The target is the toxin-antitoxin biofilm protein TabA from Gammaproteobacteria.

Target sequence: MIYGHIANKDDAFLPPPVKKALHFLRNTDLLKLNAGEVEIVGREIYAQIIDMQTKDKDLCPLESHRRYIDIQYLASGREKIGFAPDLGTAQPLKSHLPARDIIFYQSVEHEGIIEMTPGSYAMFFPYDIHRPGINFEENVPLDIRKVVVKVDINLLNFI

Starting minibinder: GRYHLPLSQIAFTRAEQREFRRIMRALAEDFTEEAADEFEEFYERAEARYNAELEAAEARRRRQ

Folding the sequences together gives this model.
């Protein structure tokens, strides 16, 4: 898991496909896009433009992915994202693999929380369990625009 | 065409909030296949409802 901000350009040692995703985020007027999917490199690198409302933490599911790296970027509003490494102790619910590339969990141990403001990004690799969409302030739902860039992990195997 | 929506994106109704909390509590107390099945059925219903709302909103924008 990597927690960063798009204003920091000292990312030269990130893998090239990840840098391509960050380049898209820096150089696109994300607030002018329609919600939906945008292909950056076919289905190998694509973005989801999402308008949603944050929820109380206990209404936010825990998830992970196996095929794609999740680069979650906040374009407007504020949210919190829970995270924990998969130590093999979290009980997975029924898997939606391979069709949806998602696994849900009931709970995790040692969950950390990160604060997302406009320009913040968080990268979740396979086996990074995360809980996105949490109210920044308790009991105060907010409208947000987030951009999730999906990067196929097989692109990293060609380095 | 409808997305397969991330569950986190779906705005829950009040009834769905109560149902989600009930299911998660049941899984925490006793993890069973039946409770995991209820979670999957909840996700499918919530996704279908939310997609129907998106479709209806889009149809209204097309009408004059």
């Amino acid at each position: 898991m990597i927690y960063g901000h798009i204003a920091n350009k000292d990312d030269a040692f990130l893998p090239p496909p990840v840098k391509k995703a960050l380049h898209f985020l820096r150089n696109t007027d994300l607030l002018k896009l329609n919600a939906g999917e945008v292909e950056i490199v076919g289905r190998e690198i694509y973005a989801q433009i999402i308008d949603m409302q944050t929820k109380d933490k206990d209404l936010c599911p825990l998830e992970s992915h196996r095929r794609y790296i999740d680069i979650q970027y906040l374009a407007s509003g504020r949210e919190k994202i829970g995270f924990a490494p998969d130590l093999g102790t979290a009980q997975p619910l029924k898997s939606h693999l391979p069709a949806r590339d998602i696994i849900f969990y009931q709970s995790v141990e040692h969950e950390g929380i990160i604060e997302m403001t406009p320009g913040s990004y968080a990268m979740f690799f396979p086996y990074d369990i995360h809980r996105p969409g949490i109210n920044f302030e308790e009991n105060v739902p907010l409208d947000i625009r987030k951009v999730v860039v999906k990067v196929d992990i097989n692109l990293l195997n060609f380095i | 065409g409808r997305y397969h929506l991330p569950l986190s994106q779906i705005a829950f109704t009040r009834a769905e909030q109560r149902e989600f909390r009930r299911i998660m509590r049941a899984l925490a107390e006793d993890f069973t296949e039946e409770a995991a099945d209820e979670f999957e059925e909840f996700y499918e219903r919530a996704e279908a409802r939310y997609n129907a709302e998106l479709e209806a909103a889009e149809a209204r924008r097309r009408r004059q």

Every structure here, and every call on whether binding rose, fell or held, was computed rather than measured.

## Step 1: M24R/F31R

Predicted binding for M24R/F31R was far weaker than for the starting design, which remained the incumbent. Binder M24 had made a backbone hydrogen bond with target Q106, and F31 had rested against target Q91 and L93. R24 instead sat near the target's positively charged R131, while R31 found no stable partner. Charge repulsion and lost packing may both have contributed.

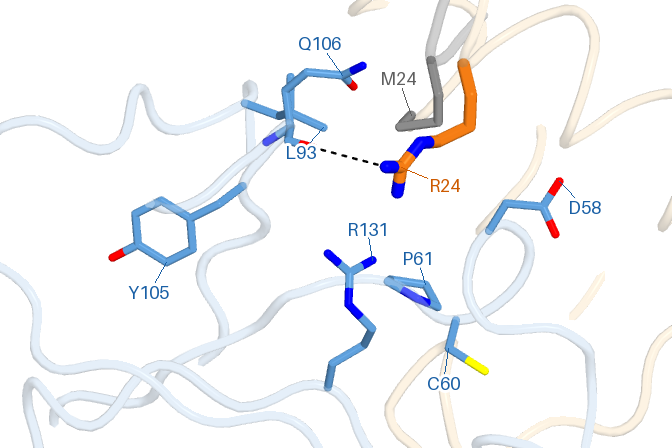
M24R, with the old side chain in gray, the new one in orange, and target residues including Q106 and R131 in blue. Throughout, dashed lines are the polar contacts of just the one model drawn; the text counts only contacts that most of the models share.

## Step 2: M24N/A36Y/E40Q

The affinity prediction for M24N/A36Y/E40Q came back sharply down. The mutations replaced the methionine beside target Q106, put a large ring where A36 had grazed target K94, and neutralized a glutamate lying against that lysine. The variant could not be placed reliably on the target, so there were no new contacts to explain the drop.

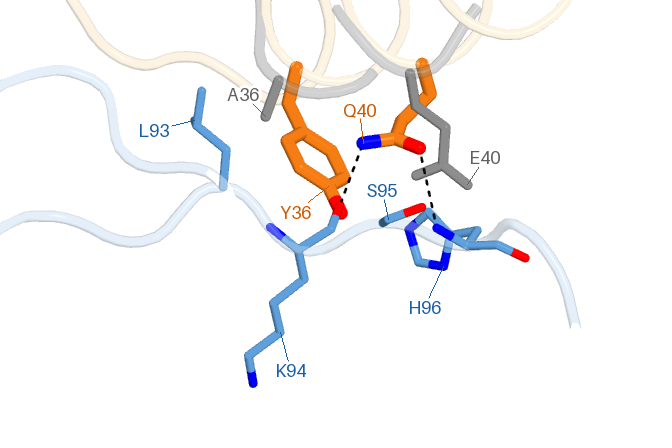
E40Q and A36Y with target L93, K94, S95 and H96.

## Step 3: Y3T/P6S/E40A

Here Y3T/P6S/E40A raised predicted binding and became the incumbent. In the binder's N-terminal loop, P6 had only brushed target Q48, whereas S6 hydrogen-bonded to target E63. T3 had no lasting contact, and A40 gave up the glutamate's packing on target K94. A backbone hydrogen bond with target K55 also passed from binder S8 to L7. Offering a hydroxyl to a carboxylate was a plausible source of the gain, though P6S was never tested alone.

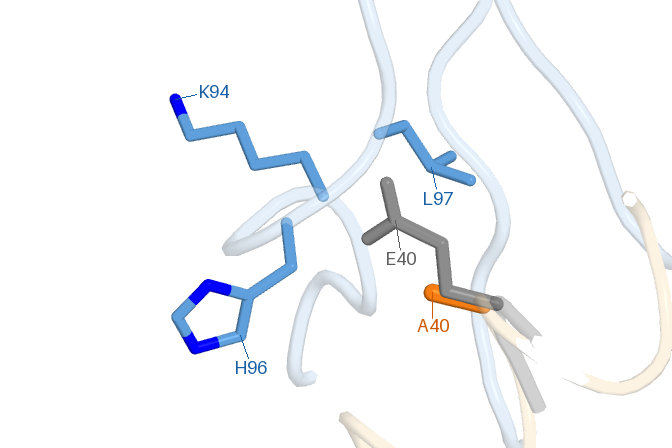
E40A with target K94, H96 and L97.

## Step 4: F12Y/Y43F

The modelled affinity of F12Y/Y43F was lower than the incumbent's. Y12 packed against target K55 and L59, which F12 had hardly reached. F43 kept a ring against target R100 and F104 but lacked the hydroxyl that had bonded to the arginine. Hydrogen bonds from binder H4 to target R100 and binder L7 to target K55 also disappeared, so polar losses may have outweighed the added packing.

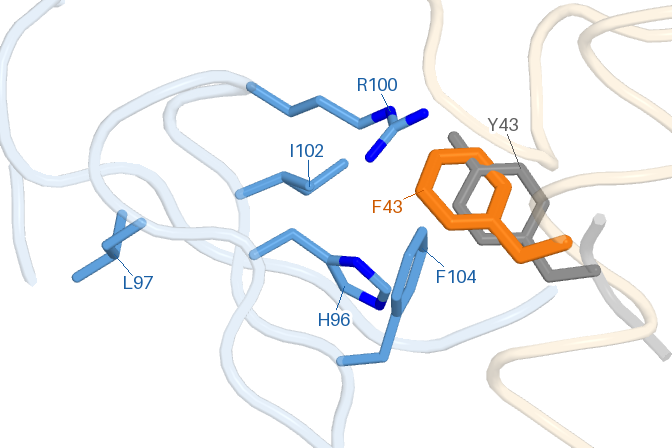
Y43F among target H96, L97, R100 and F104.

## Step 5: I10T/F39Y

I10T/F39Y was predicted to reduce affinity greatly. I10 had made a backbone hydrogen bond with target K55, which T10 did not keep. F39 had lain on the target's hydrophobic L93 and F104, but the binder shifted and Y39 ended up hydrogen-bonded to target D152 and N154. The original nonpolar patch may have been a poor home for a hydroxyl.

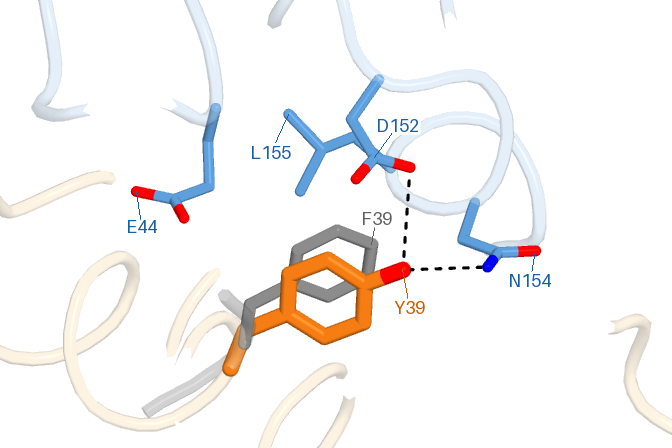
F39Y with target E44, D152, N154 and L155, the old binder superposed on the new pose.

## Step 6: S8Q/F12I/R21E

Computed binding for S8Q/F12I/R21E fell far below the incumbent's. Binder R21 had formed salt bridges with target D56 and D58, while E21 kept only the contact with target L59. Putting an acid beside those aspartates was a likely liability. The binder also moved: Q8 reached target K146, I12 had no steady partner, and S6 lost its bond to target E63.

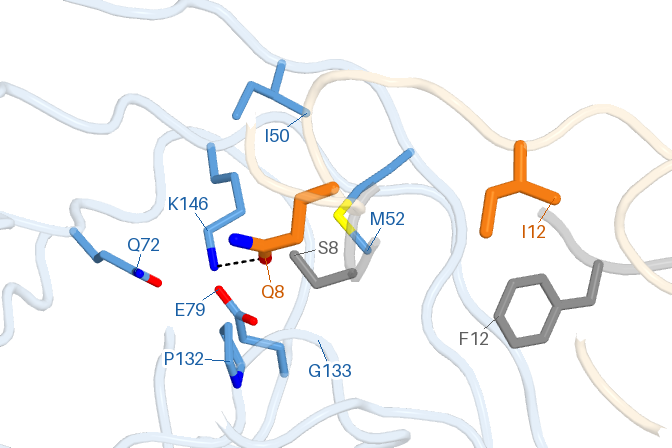
S8Q and F12I with target residues including M52, P132 and K146.

## Step 7: I10E/A28I/Y43H

For I10E/A28I/Y43H, predicted affinity dropped steeply. In the incumbent, I10 had a backbone hydrogen bond with target K55, A28 skimmed target Q106, and Y43 nestled among target L97, R100 and F104. No trustworthy pose emerged for the variant, leaving it unclear which of these separate sites mattered.

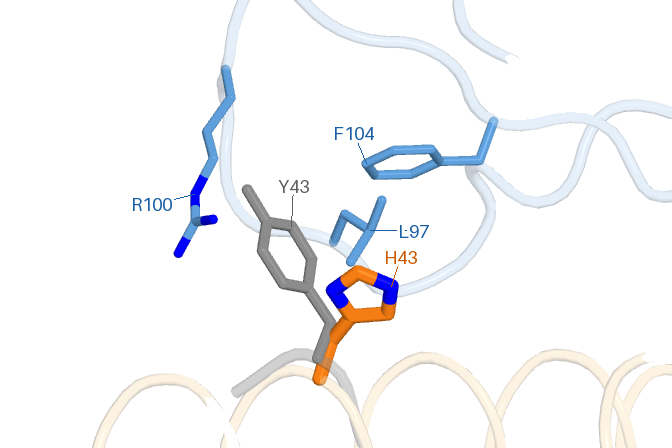
Y43H with target L97, R100 and F104, the variant superposed on the earlier pose.

## Step 8: F20H/L27P

Here F20H/L27P lowered predicted binding by a wide margin. Binder F20 had covered target L59 and P61. H20 kept the leucine contact and bonded to the backbone of target D58, but left the proline. P27 lost L27's packing on target L93 and scarcely met target Q106. Both mutations thinned the first helix's hydrophobic face, and proline, lacking a backbone NH, may also have strained that helix.

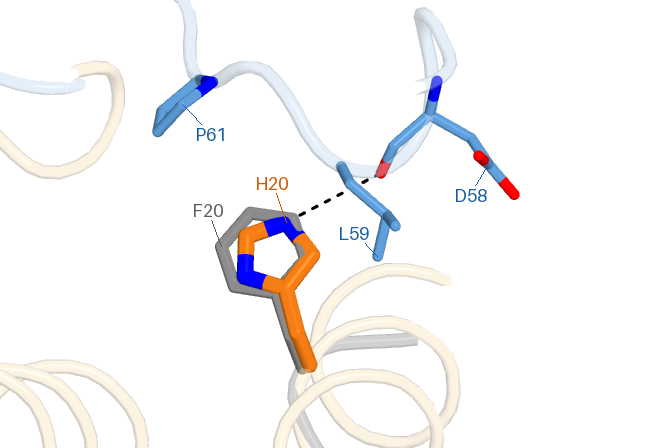
F20H beside target D58, L59 and P61.

## Step 9: F20V/L27Q

The expected affinity of F20V/L27Q was much lower than the incumbent's. V20 made only glancing contact with target L59 and none with target P61. Q27 still lay against target L93 and Q106, but offered a polar amide in place of a hydrocarbon. Together with step 8, this suggested that at least one of these positions needed a large nonpolar side chain.

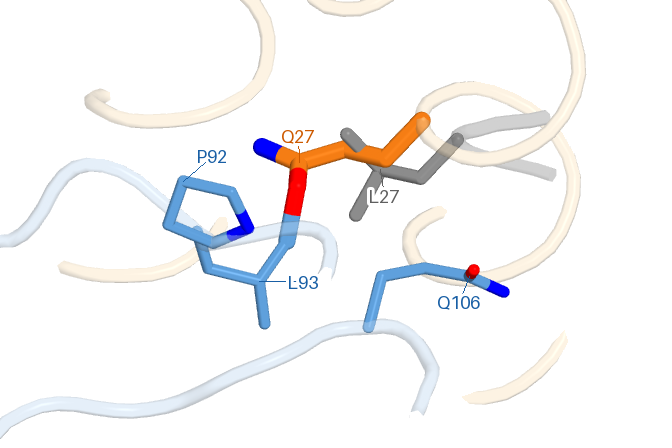
L27Q beside target P92, L93 and Q106.

## Step 10: F39M/E47D

F39M/E47D was predicted to leave affinity about the same and was not carried forward. M39 retained the contact with target L93, though not with target F104, and the shorter D47 still formed the salt bridge to target R100. Both swaps were probably tolerated because they conserved the chemistry, one hydrophobic and the other acidic.

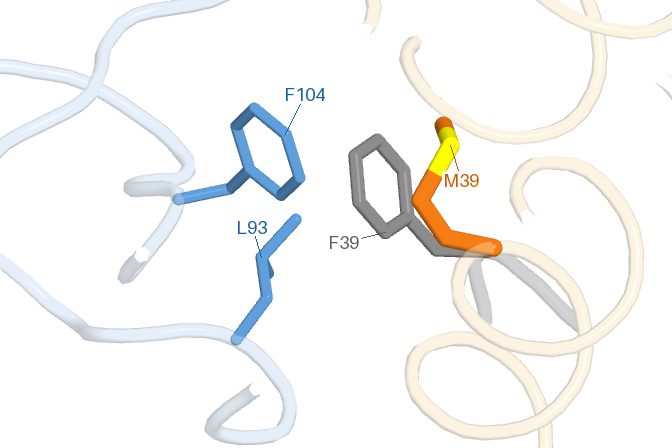
F39M with target L93 and F104.

## Step 11: A11N/A36L

Predicted binding for A11N/A36L was stronger, making it the new incumbent. Neither alanine had engaged the target consistently. In the loop, N11 packed against target M52 and hydrogen-bonded to the backbone of target Q53. On the second helix, L36 settled against target L93 and K94, whose long aliphatic stem suits a leucine. Binder S8 also gained a bond to target E63. Either mutation, or both, could have supplied the improvement.

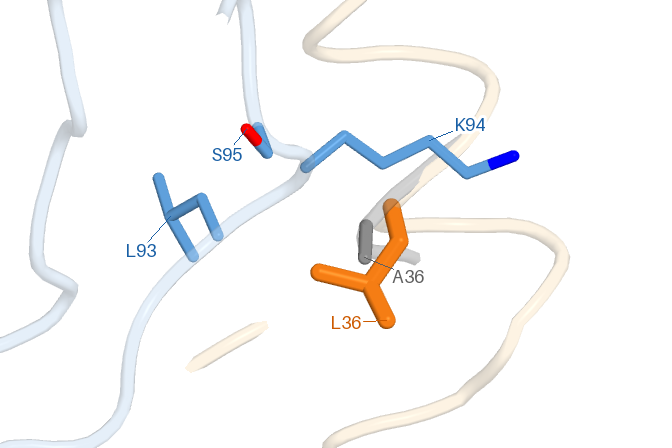
A36L with target L93, K94 and S95.

## Step 12: Q17Y/F39I

The computed affinity of Q17Y/F39I came out far lower. Y17 kept Q17's contact with target L59 and added target K55, but I39 lost the phenylalanine's hold on target L93 and F104. Binder I10 and N11 also lost their hydrogen bonds. Since methionine had been tolerated at position 39, the β-branched isoleucine may have lacked reach, although Y17 could equally have disturbed the loop.

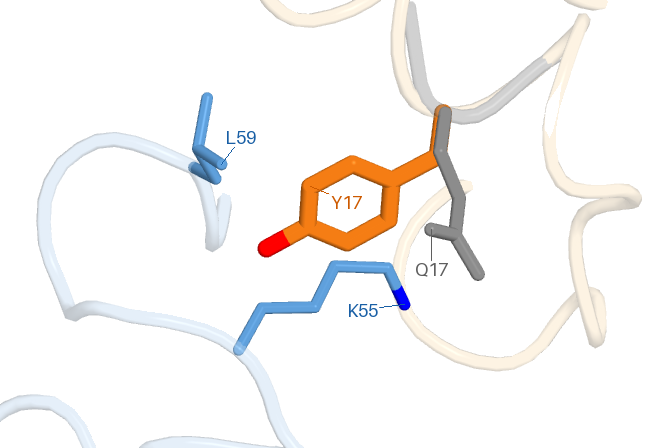
Q17Y with target K55 and L59, the old binder superposed on the new pose.

## Step 13: Q9W/Q17W/L36Q

Here Q9W/Q17W/L36Q cut predicted binding severely. W9 spread over target Q48, I50 and V148 but gave up the glutamine's hydrogen bond to Q48. W17 merely kept the contact with target L59, and Q36 held target K94 while losing L93. Binder R21 also lost its salt bridge to target D56, so the bulky rings may have unsettled neighboring interactions.

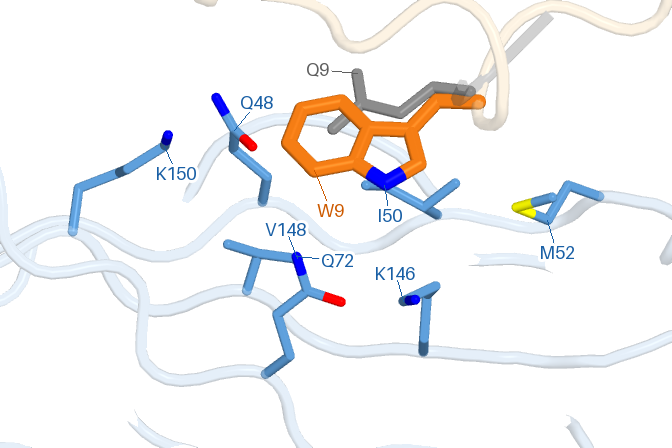
Q9W with target residues including Q48, I50 and V148.

## Step 14: F31G/L36E

The modelled affinity of F31G/L36E was about level with that of the incumbent, which stayed. G31 shed the ring's contacts with target Q91, L93 and Q106. E36 still packed against target L93 and K94 and added a hydrogen bond to the lysine's backbone. Either F31 contributed little or E36 compensated for it, a reason not to blame step 1 on the missing ring alone.

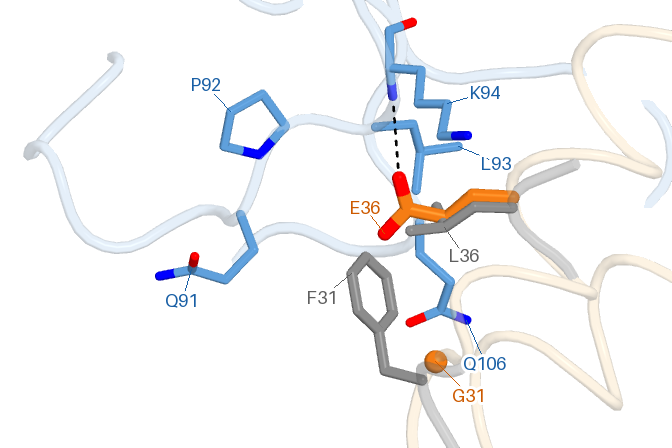
L36E and F31G with target Q91, L93, K94 and Q106.

## Step 15: R2F/N51L

R2F/N51L was predicted to enhance affinity and took over as the incumbent. R2 had no regular partner, whereas F2 lay across the target's strand residues G36, Q48, I49 and I50. Binder G1 and T3 gained backbone hydrogen bonds with target E37, although H4 lost its bond to target R100. The ring plausibly anchored the N-terminus. Binder position 51 had no steady target contact before or after, but an indirect benefit could not be excluded.

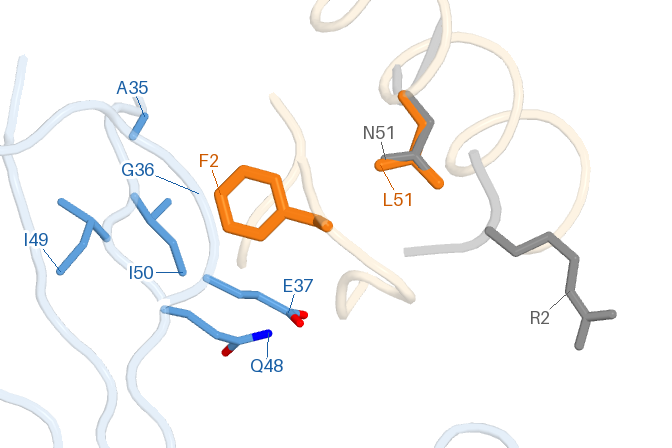
R2F and N51L with target G36, E37, Q48, I49 and I50, the old binder superposed on the new pose.

## Step 16: S6E/F31W

Predicted binding for S6E/F31W roughly matched the incumbent's, and neither mutation was kept. E6 traded the serine's hydrogen bond to target E63 for a salt bridge with target K150, while sitting near the target's acidic E63 and D70. W31 added target P92 to the old ring's contacts, but binder F2 lost some packing. The gains and losses may simply have cancelled.

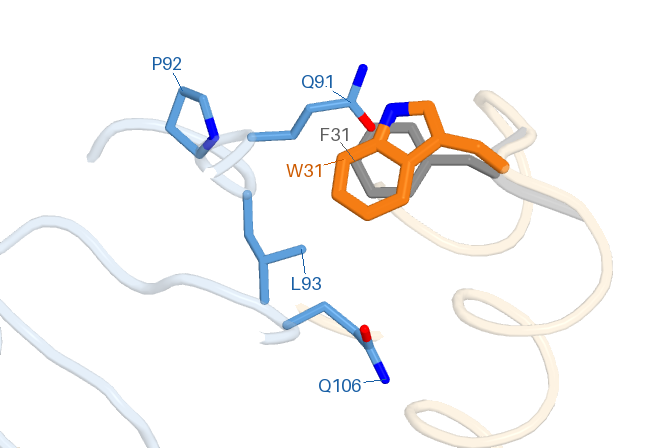
F31W against target Q91, P92, L93 and Q106.

## Step 17: L5T/N11Y/E47W

With L5T/N11Y/E47W, the affinity prediction went a long way down. T5, like L5, only brushed target Q48. Y11 lost the asparagine's contacts with target M52 and Q53, and W47 replaced a salt bridge to target R100 with packing, although binder E44 picked up that pairing. Binder G1 and F2 also lost contacts, suggesting that a loosened N-terminal loop was part of the cost.

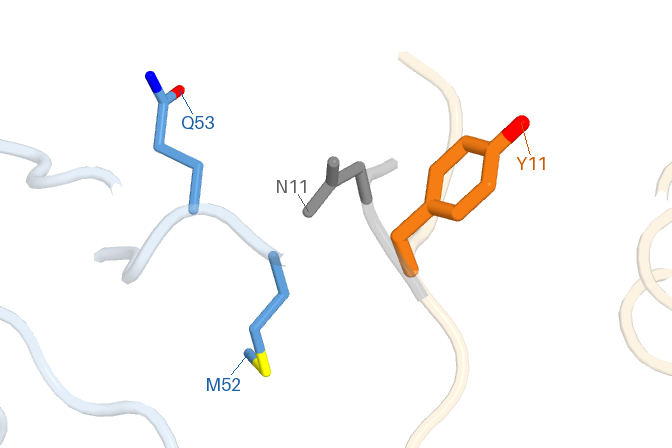
N11Y with target M52 and Q53.

## Step 18: L7F/Y43R

The expected affinity of L7F/Y43R was lower than the incumbent's. F7 met target P61 and F104 just as L7 had. R43 still touched target F104 and bonded to target S95, but put a positive charge near target R100, where the tyrosine ring had packed. Repulsion was a reasonable suspect, alongside reduced packing by binder F2 and the loss of S6's bond to target E63.

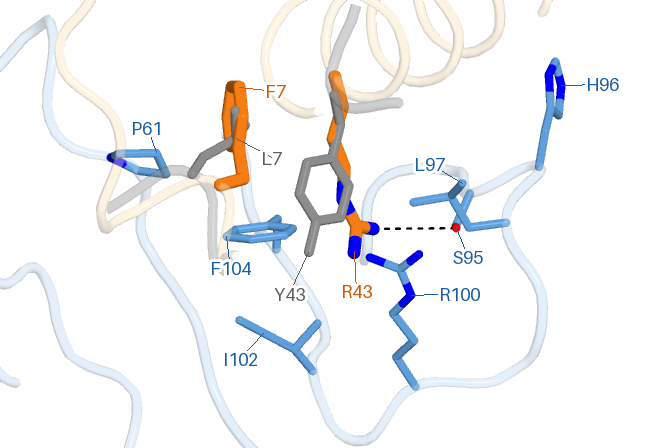
Y43R and L7F with target residues including P61, S95, R100 and F104.

## The final design and what the predictions favor

The best design was the one from step 15, carrying R2F/Y3T/P6S/A11N/A36L/E40A/N51L. It was predicted to bind far better than the start, with a confidently modelled interface.

Final sequence: GFTHLSLSQINFTRAEQREFRRIMRALAEDFTEEALDEFAEFYERAEARYLAELEAAEARRRRQ

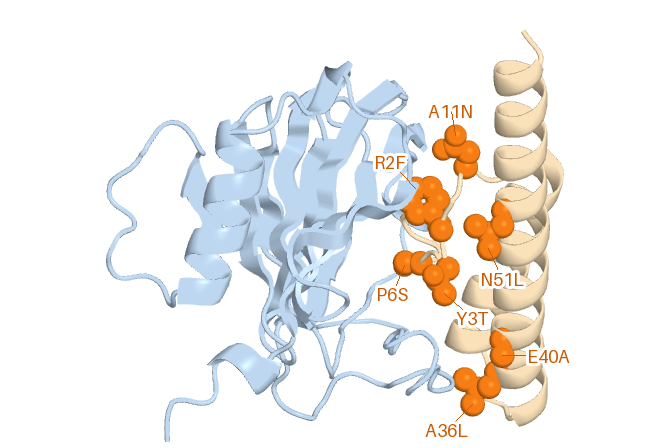
The whole final complex, with the target in pale blue, the binder in pale orange, and side chains that differ from the start as orange spheres.

Mutations always came in groups, so preferences at single positions are inferences. In the binder's N-terminal loop, the predictions favor an aromatic at 2 over target G36 and Q48 to I50, followed by modestly sized polar side chains: S6 and S8 for target E63, Q9 for target Q48, and N11 for the backbone of target Q53. Between them, L7 packs against target P61 and F104, and I10 keeps a backbone bond with target K55.

On the helices, they favor F20 over target L59 and P61, L27 and a phenylalanine or methionine at 39 against target L93, and Y43 beside target R100. Binder position 36 appears to want a side chain that reaches both target L93 and K94, as leucine and glutamate did. Charges are best kept complementary, with binder R21 facing target D56 and D58, binder E33 and D37 facing target K94, and an acid at 47 facing target R100. Binder position 31 looks more forgiving.

The predictions argue against like charges at binder positions 21, 24 and 43, smaller or polar residues at 20 and 27, and polar replacements for I10. They also disfavor tyrosine or isoleucine at 39 and bulky aromatics at 9, 11 and 17, where any new contacts came with the loss of existing ones.